# Tuning a minibinder against the UPF0301 protein GX963_13375

The target is the UPF0301 protein GX963_13375 from a Bacteroidales bacterium.

Target sequence: MSINPALFRIESNNMPPEKGRLLLAEPFLPDLNFRRAVIILIEHNENGTMGIVLNHQFSKLTLNKVIKDLSVNAEIPLFNGGPVSNDTLFYLHTFDNVPGSLPIQEGLYLNGNFDLIKTMLEEGEDIEGKIRFFLGCSGWGYEQLQRELKQNSWIVTEEKTEILLNPNTSDLWEEVMTNQGGKYSIWAKYPLSIESN

Starting binder: SRRRFREFKDELVDYLKENYSEDEASELLAVFAQFIIERLGDDLDALLMLKGFLKALVDDLGIDITDELQDALDEVEDAIDEFNA

Backbone model:
């Protein structure tokens, strides 16, 4: 009799996807666009779902290289939000006074008046843990996300804004996966290569 | 890191000893190896990690390798060798 592989396979937790909730990639997801991704959902409706990968930083590309007239000496990290609209800038932040921003979850906002954001950056305001910049986003067509959930590709969960925007993005997926408890806390620690994790 | 891998391995060994017989642990490792090869077999780093992981677990558990686990270990080696062809 073959042993049931339930120990290392991730199963959906029956939490429905919703704006402000997360998709966590299962530990062994093969798609490199989403390998150990933590995705914040910014839209979920009858037309589909949109999200931003929070933890895939570009190694060489920074905000300073994308914005022509940004007068800031420090290099500002830029993240790969996903393969869709990969020339479009998105930003997630904690500022409740940016006109045009979209509330995503408690204390977390999407976009808004970029001139105000740019001014804050150029005036040297402390932005650590308060804003993150992305190129591109992720999208799922009608019912596509439901199929991927049934295939156990994702865990739906919630997490506080302070955790999501923590500057240490390399540990984000492991931290959130570990918080799921049980078998997830075990397999969250499995390194995908000898020299990493 | 090597310290993080060791801590993970020790935790997993304790879990497996507490919850599974030796034969069950051997079969689980065989199924896990095949699962990783199926999903990540085109990733040499993942295959090398899998090889080291399986060897370390077998050593620490002190288990006899079943035919199923030996077949899986051979498959991991074959997959790695294809990157050298």
């Amino acid at each position: 009799m073959s042993i049931n592989p339930a120990l290392f396979r991730i199963e959906s937790n029956n939490m429905p996807p919703e704006k402000g909730r997360l998709l966590l990639a299962e530990p062994f997801l093969p798609d490199l666009n989403f390998r150990r991704a933590v995705i914040i959902l910014i839209e979920h409706n009858e037309n589909g779902t949109m999200g931003i990968v929070l933890n895939h930083q570009f190694s060489k590309l920074t905000l300073n290289k994308v914005i022509k007239d940004l007068s800031v000496n420090a290099e500002i990290p830029l993240f790969n939000g996903g393969p869709v609209s990969n020339d479009t800038l998105f930003y997630l932040h904690t500022f409740d006074n940016v006109p045009g921003s979209l509330p995503i979850q408690e204390g977390l906002y999407l976009n808004g008046n970029f001139d105000l954001i740019k001014t804050m950056l150029e005036e040297g305001e402390d932005i650590e843990g308060k804003i993150r910049f992305f190129l591109g986003c992720s999208g799922w067509g009608y019912e596509q996300l439901q199929r991927e959930l049934k295939q156990n590709s994702w865990i739906v969960t919630e997490e506080k804004t302070e955790i999501l925007l923590n500057p240490n993005t390399s540990d984000l997926w492991e931290e959130v996966m570990t918080n799921q408890g049980g078998k997830y806390s075990i397999w969250a620690k499995y390194p995908l290569s000898i020299e990493s994790n | 890191s090597r310290r993080r891998f060791r801590e993970f391995k020790d935790e997993l060994v304790d879990y497996l000893k507490e919850n599974y017989s030796e034969d069950e642990a051997s079969e689980l490792l065989a199924v896990f190896a095949q699962f990783i090869i199926e999903r990540l077999g085109d990733d040499l780093d993942a295959l090398l990690m899998l090889k080291g992981f399986l060897k370390a677990l077998v050593d620490d558990l002190g288990i006899d390798i079943t035919d199923e686990l030996q077949d899986a270990l051979d498959e991991v080696e074959d997959a790695i060798d294809e990157f050298n062809a």

Every structure here, and every gain, loss or tie, is computed rather than measured.

## 1. L28→A + L40→G

In the binder's second helix, L28 rests against target I3, L7 and F8, and L40 against target P30. The variant is predicted to be far less able to bind, so the starting design remains the current lead.

No reliable bound arrangement emerges. Stripping hydrophobic surface from two separate sites probably costs too much, and glycine may also weaken the helix.

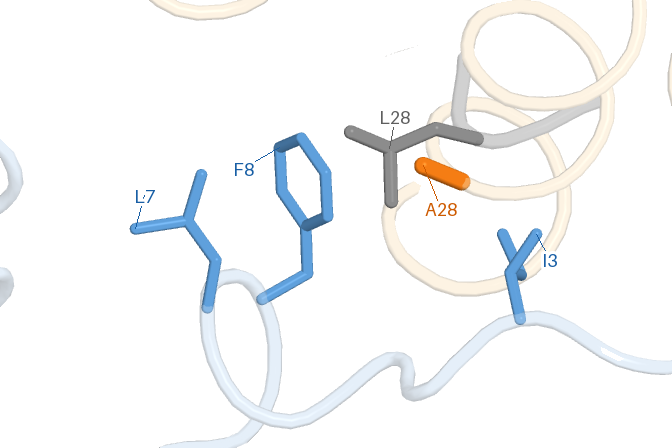
L28→A near target I3, L7 and F8, with the old side chain gray, the new one orange and target residues blue. Throughout, dashed lines are the polar contacts of just the one model drawn; the text counts only contacts that most of the models share.

## 2. L12→M + M49→V

Binder L12, in helix 1, only grazes target I186 and W187, while M49, in helix 3, lies along target Y190 through I194. This sequence is predicted to bind more tightly and becomes the current lead.

M12 settles against target W187, and V49 keeps methionine's partners except L192. Flexible methionine may reach the tryptophan better, while compact valine may suffice at 49. Either could account for the gain.

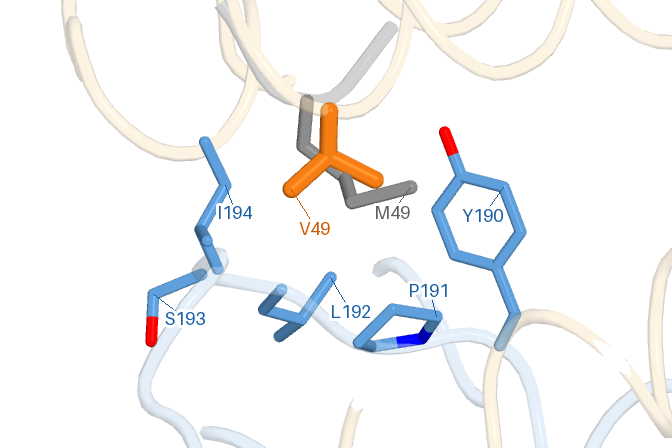
M49→V beside target Y190 through I194.

## 3. F5→W + R39→E

Binder F5 touches target P191. Binder R39 forms a salt bridge with target E26 and a hydrogen bond to the backbone of target F28. Following these mutations, the modelled complex is less stable, and both are dropped.

W5 still meets P191, but E39 loses arginine's interactions and puts a negative charge near E26. Repulsion is the likelier culprit, though the tryptophan is not tested separately.

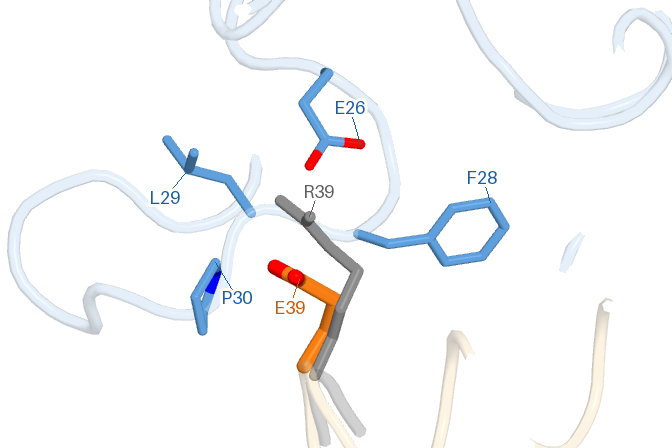
R39→E near target E26, F28, L29 and P30.

## 4. A46→Q

Binder A46, in helix 3, makes a backbone-to-backbone hydrogen bond with target L192. Predicted affinity stays about level, and the current lead is retained.

Q46 leans on L192 and hydrogen-bonds to the target backbone at P191 and L192. These bonds may only repay the cost of taking polar groups out of water.

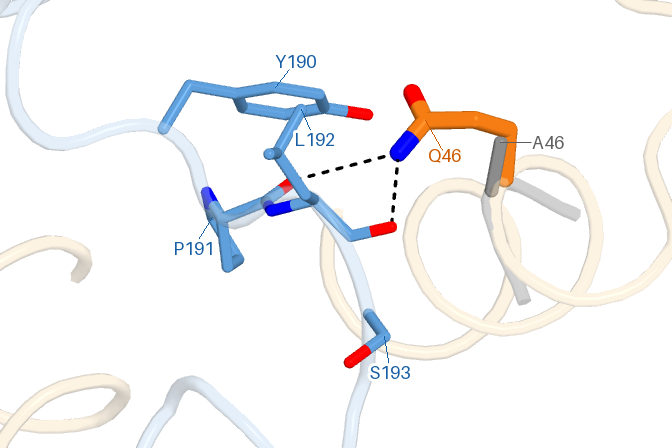
A46→Q beside target Y190 through S193.

## 5. R4→K + V31→W

Binder R4 forms salt bridges with target D171 and E174, and binder V31 touches target F8. The pair yields a binder expected to grip more firmly, and it becomes the current lead.

K4 keeps the bridge to E174, while W31 spreads across target M1, P5 and F8. Broader burial of the target's hydrophobic N-terminal segment plausibly explains the gain, though lysine may contribute.

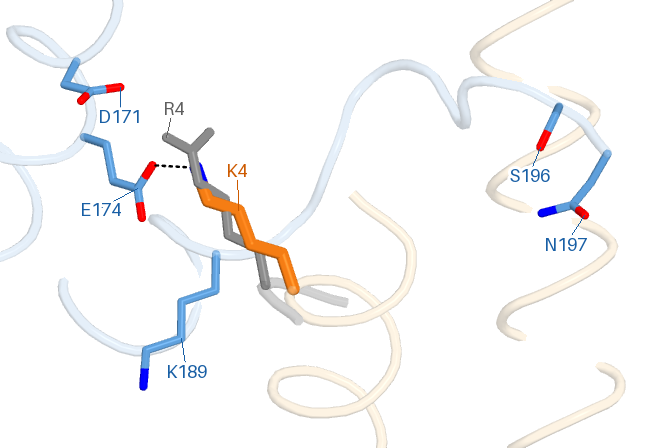
R4→K near target D171, E174 and K189.

## 6. F32→M + F35→Y

In helix 2, binder F32 contacts target F8, F28, W187 and Y190, and binder F35 contacts target F28. With both mutations in place, predicted binding holds roughly steady, and neither is kept.

M32 retains only F8 and W187, whereas Y35 adds contact with target F8 and a hydrogen bond to target E26. A loss at one position may be offset at the other.

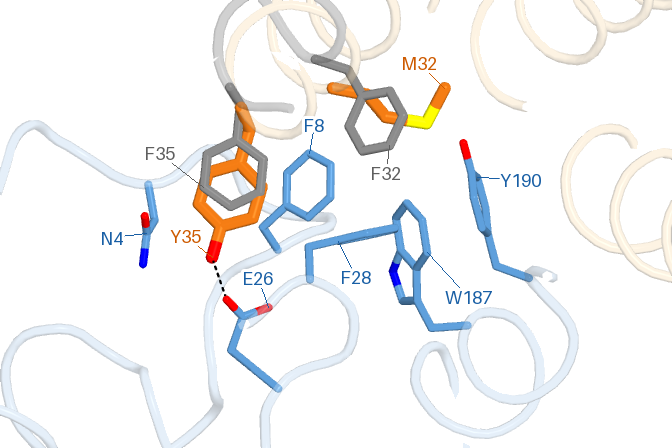
F32→M + F35→Y among target F8, E26, F28, W187 and Y190.

## 7. F35→V + V49→L

Binder F35 sits against target F28, and binder V49 against target Y190, P191, S193 and I194. The model leaves this variant far less able to bind, and it is discarded.

V35 has no lasting target contact, and binder R39 loses its backbone hydrogen bond to F28. L49 trades S193 for L192. Valine is probably too short to replace the ring at 35, although leucine could also fit poorly.

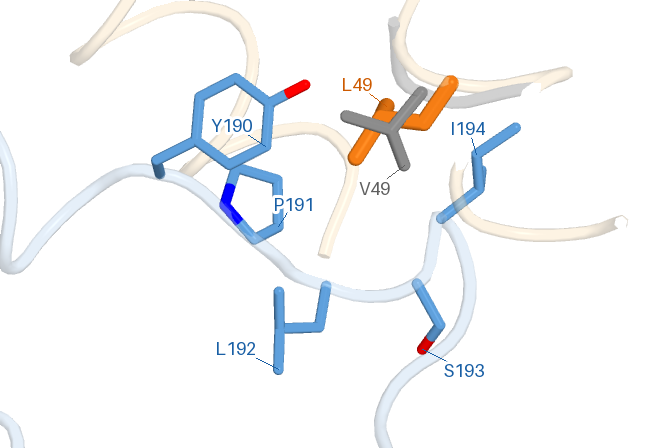
V49→L beside target Y190 through I194.

## 8. K4→Y + L28→Y

Binder K4 pairs with target E174, while binder L28 nestles among target I3, P5 and F8. This sequence is predicted to bind more loosely, so the current lead stands.

Y4 touches target N197 but cannot form the salt bridge, and Y28 loses P5. The missing charge, an awkward ring at 28, or both could be responsible.

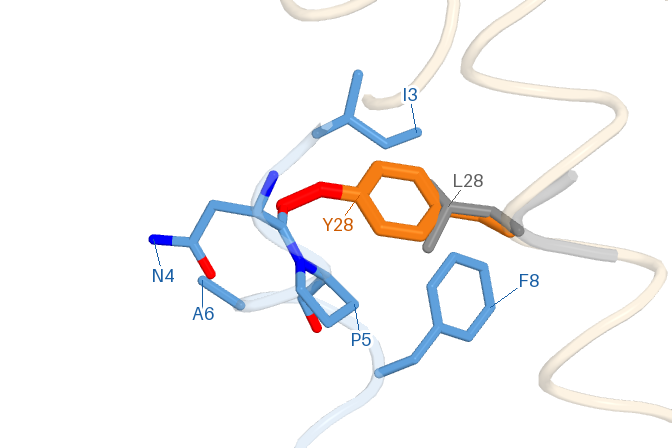
L28→Y near target I3, P5 and F8.

## 9. E24→W + E27→T

Both binder glutamates, early in helix 2, lie against target I3, and E27 also hydrogen-bonds to target S2. After the mutations, the computed complex is much less stable, and they are set aside.

W24 finds no consistent partner. T27 keeps I3 but loses the bonds to S2, and binder L28 also loses I3. The hold on the target's N-terminus appears to loosen.

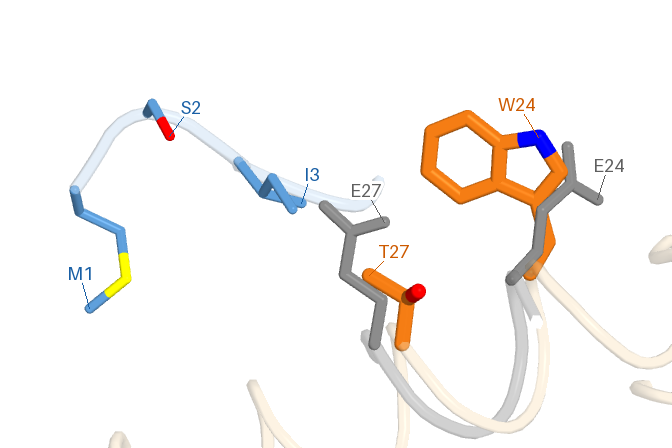
E24→W + E27→T beside target M1, S2 and I3.

## 10. E24→Y + L40→Y

Binder E24 touches target I3, and binder L40 covers target F28 and P30. Predicted affinity falls sharply relative to the current lead, which stays.

Y24 adds target M1 and a hydrogen bond to the N4 backbone. Y40 adds target R35 and L192, with bonds to the F28 and L29 backbone. These gains do not explain the outcome. However, binder L16 loses target F8 and binder L28 loses target I3, suggesting that the rings disturb existing packing.

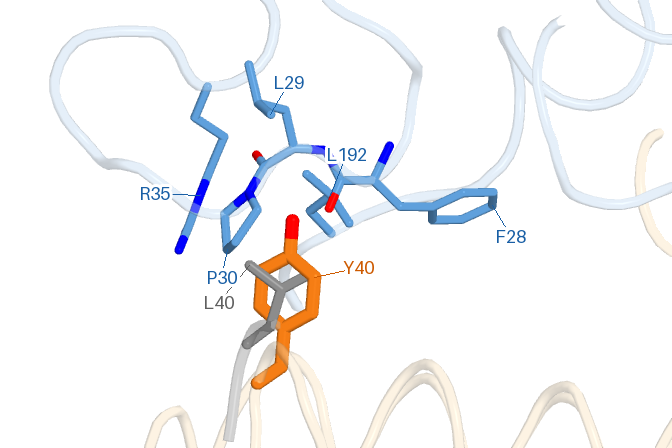
L40→Y near target F28, P30, R35 and L192.

## 11. A46→Q

This mutation returns in the current lead, where binder A46 just brushes target L192. It yields a binder expected to grip about as firmly, and it is not adopted.

Glutamine again bonds to the target backbone at P191 and L192. As in variant 4, extra hydrogen bonds bring no clear benefit.

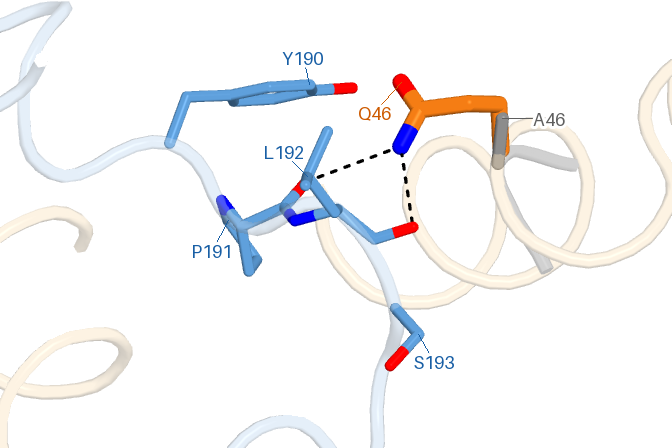
A46→Q beside target P191 and L192.

## 12. Y15→Q + A46→Q

Binder Y15, in helix 1, touches target L7, and binder A46 skims target L192. With both glutamines in place, predicted binding rises, making this the current lead.

Q15 contacts target L7 and I186, and Q46 makes its familiar backbone bonds, although binder E11 loses its salt bridge to target K189. Because A46→Q alone is neutral, Y15→Q probably drives the gain, perhaps with help from Q46. The slimmer side chain may fit better between L7 and I186.

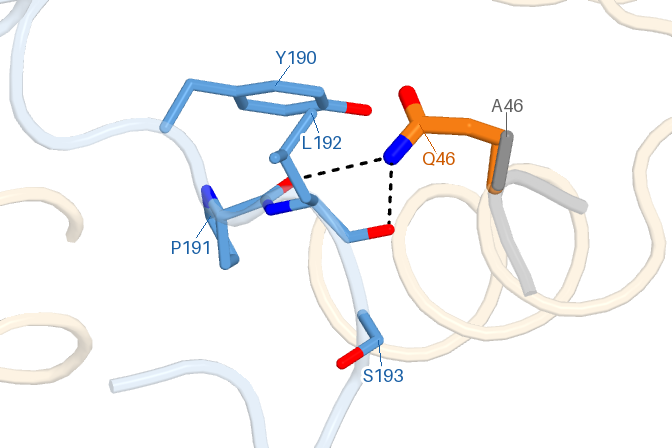
A46→Q near target Y190, P191, L192 and S193.

## 13. W31→E + Q46→A

Binder W31 covers target M1, P5 and F8, while binder Q46 bonds to the target backbone at P191 and L192. The variant is predicted to be less able to bind and is rejected.

E31 makes only glancing contact with target I3, and A46 keeps a backbone bond to L192. Since position 46 matters little on its own, replacing the broad ring with a charge is the likely cause.

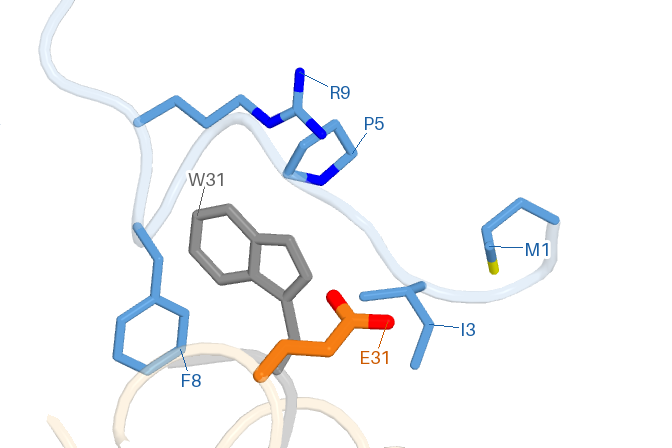
W31→E near target M1, I3, P5 and F8.

## 14. K9→T

Binder K9, in helix 1, has no persistent contact with the target. The sequence containing threonine is predicted to bind more tightly and becomes the current lead.

T9 also stays clear of the target, so direct contacts do not explain the gain. Binder F5 now reaches target I194, which hints at a shift in how the helix sits.

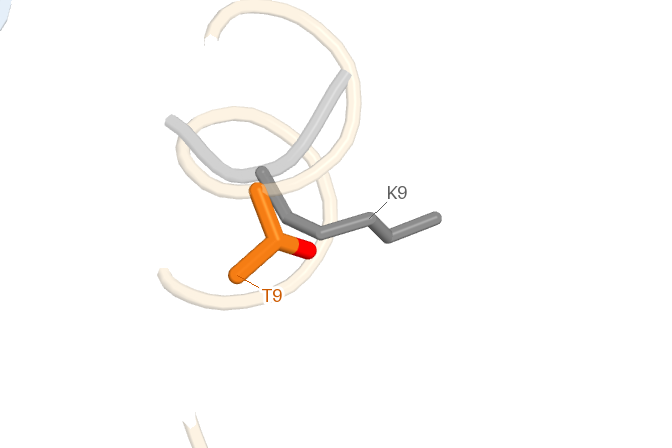
K9→T, with no target residue close enough to be drawn.

## 15. E27→F + L28→E

Binder E27 touches target M1 and I3 and hydrogen-bonds to S2. Binder L28 contacts target I3, P5 and F8. The modelled complex is about equally stable, and the current lead is unchanged.

F27 makes no sustained contact, but E28 keeps P5 and F8 and forms a salt bridge with target R9. That charge pair may compensate for the losses at the target's N-terminus.

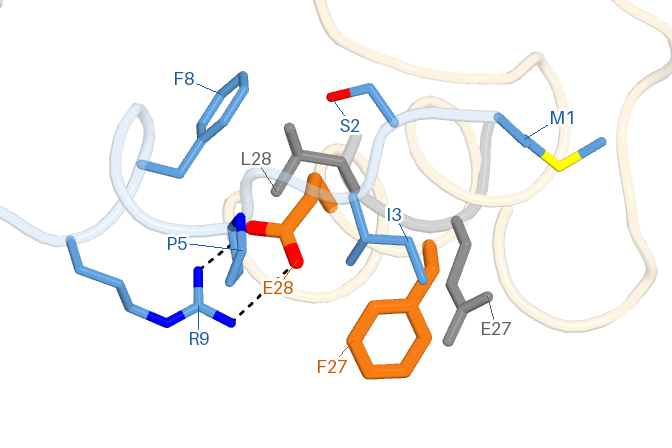
E27→F + L28→E near target S2, I3, P5, F8 and R9.

## 16. Y20→S + F32→L

Binder Y20, in the loop after helix 1, rests on target I3 and L7 and bonds to the N4 backbone. Binder F32 meets target F8, F28, W187 and Y190. Predicted affinity drops steeply, and both mutations are abandoned.

S20 falls away from the target, and L32 retains only W187. Binder L29 and F53 also lose target F8. Both smaller side chains probably leave gaps, and their effects cannot be separated.

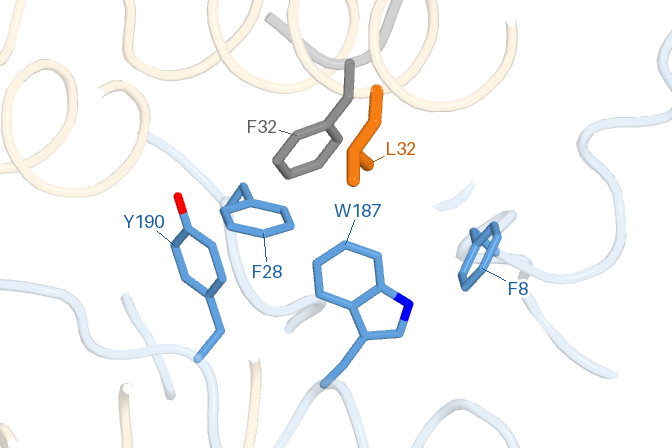
F32→L among target F8, F28, W187 and Y190.

## 17. I36→K + L40→F

Binder I36 and L40 both contact target F28, and L40 also meets target P30. The resulting binder is expected to grip less firmly, so the current lead remains.

K36 additionally reaches target Y190, and F40 reaches target R35, so lost contacts are not the explanation. Burying lysine's charge among aromatic rings may be costly, or F40 may crowd the target loop.

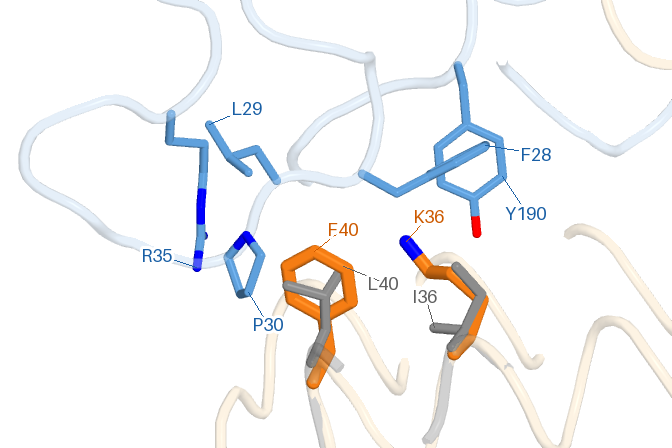
I36→K + L40→F near target F28, P30, R35 and Y190.

## 18. E24→F + F32→Y

Binder E24 lies against target I3, and binder F32 among target F8, F28, W187 and Y190. With these mutations in place, predicted binding falls markedly, and neither is carried forward.

Both new residues keep the old partners, and Y32 adds a hydrogen bond to Y190. Yet binder Y20, L29 and F53 each lose an interaction. Every variant with a ring at 24 fares badly, casting suspicion on F24, though tyrosine's hydroxyl may also strain the aromatic cluster.

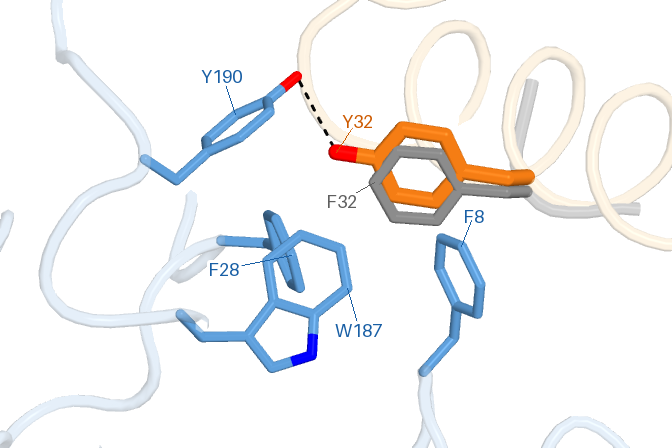
F32→Y among target F8, F28, W187 and Y190.

## The final design

The best design is variant 14, carrying R4→K + K9→T + L12→M + Y15→Q + V31→W + A46→Q + M49→V. It is predicted to bind far better than the starting design, with a confidently modelled interface.

Final binder: SRRKFREFTDEMVDQLKENYSEDEASELLAWFAQFIIERLGDDLDQLLVLKGFLKALVDDLGIDITDELQDALDEVEDAIDEFNA

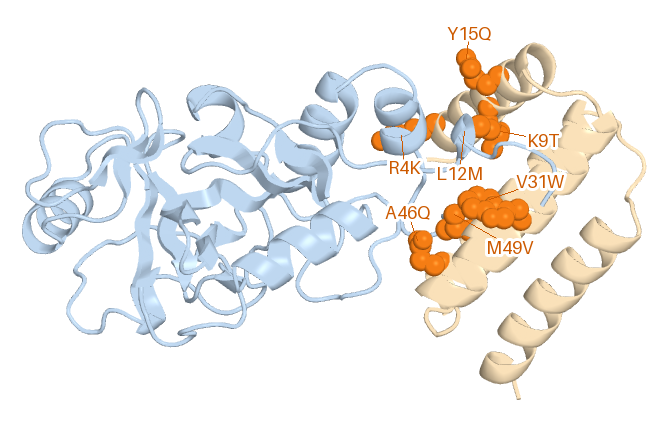
The final complex, with the target pale blue, the binder pale orange and side chains that differ from the start as orange spheres.

## What this target wants from a binder

The predictions favor hydrophobic coverage of target F8, F28, W187 and Y190, supplied by binder F8, M12, F32, F35, I36 and F53. Phenylalanine is the best-supported choice at 32, although methionine is tolerated alongside Y35. Position 35 appears to need a ring.

Along the target's N-terminal segment, they favor broad W31, slim Q15, and retaining Y20, E24, E27 and L28. The F27 and E28 pair is a roughly neutral alternative. Along target Y190 through I194, compact V49 serves well, while Q46 adds little alone. Around the edges, they favor positive charges at binder 4 and 39, facing target E174 and E26, with leucine at 40 and threonine at the non-contacting position 9.

They disfavor rings at binder 24 or 40, acids at 31 or 39, lysine at 36, and trimming the side chains that cover hydrophobic patches. These cautions come from paired mutations, so individual blame remains an inference. Throughout, added contacts alone are a poor guide to predicted binding, especially when neighboring residues lose theirs.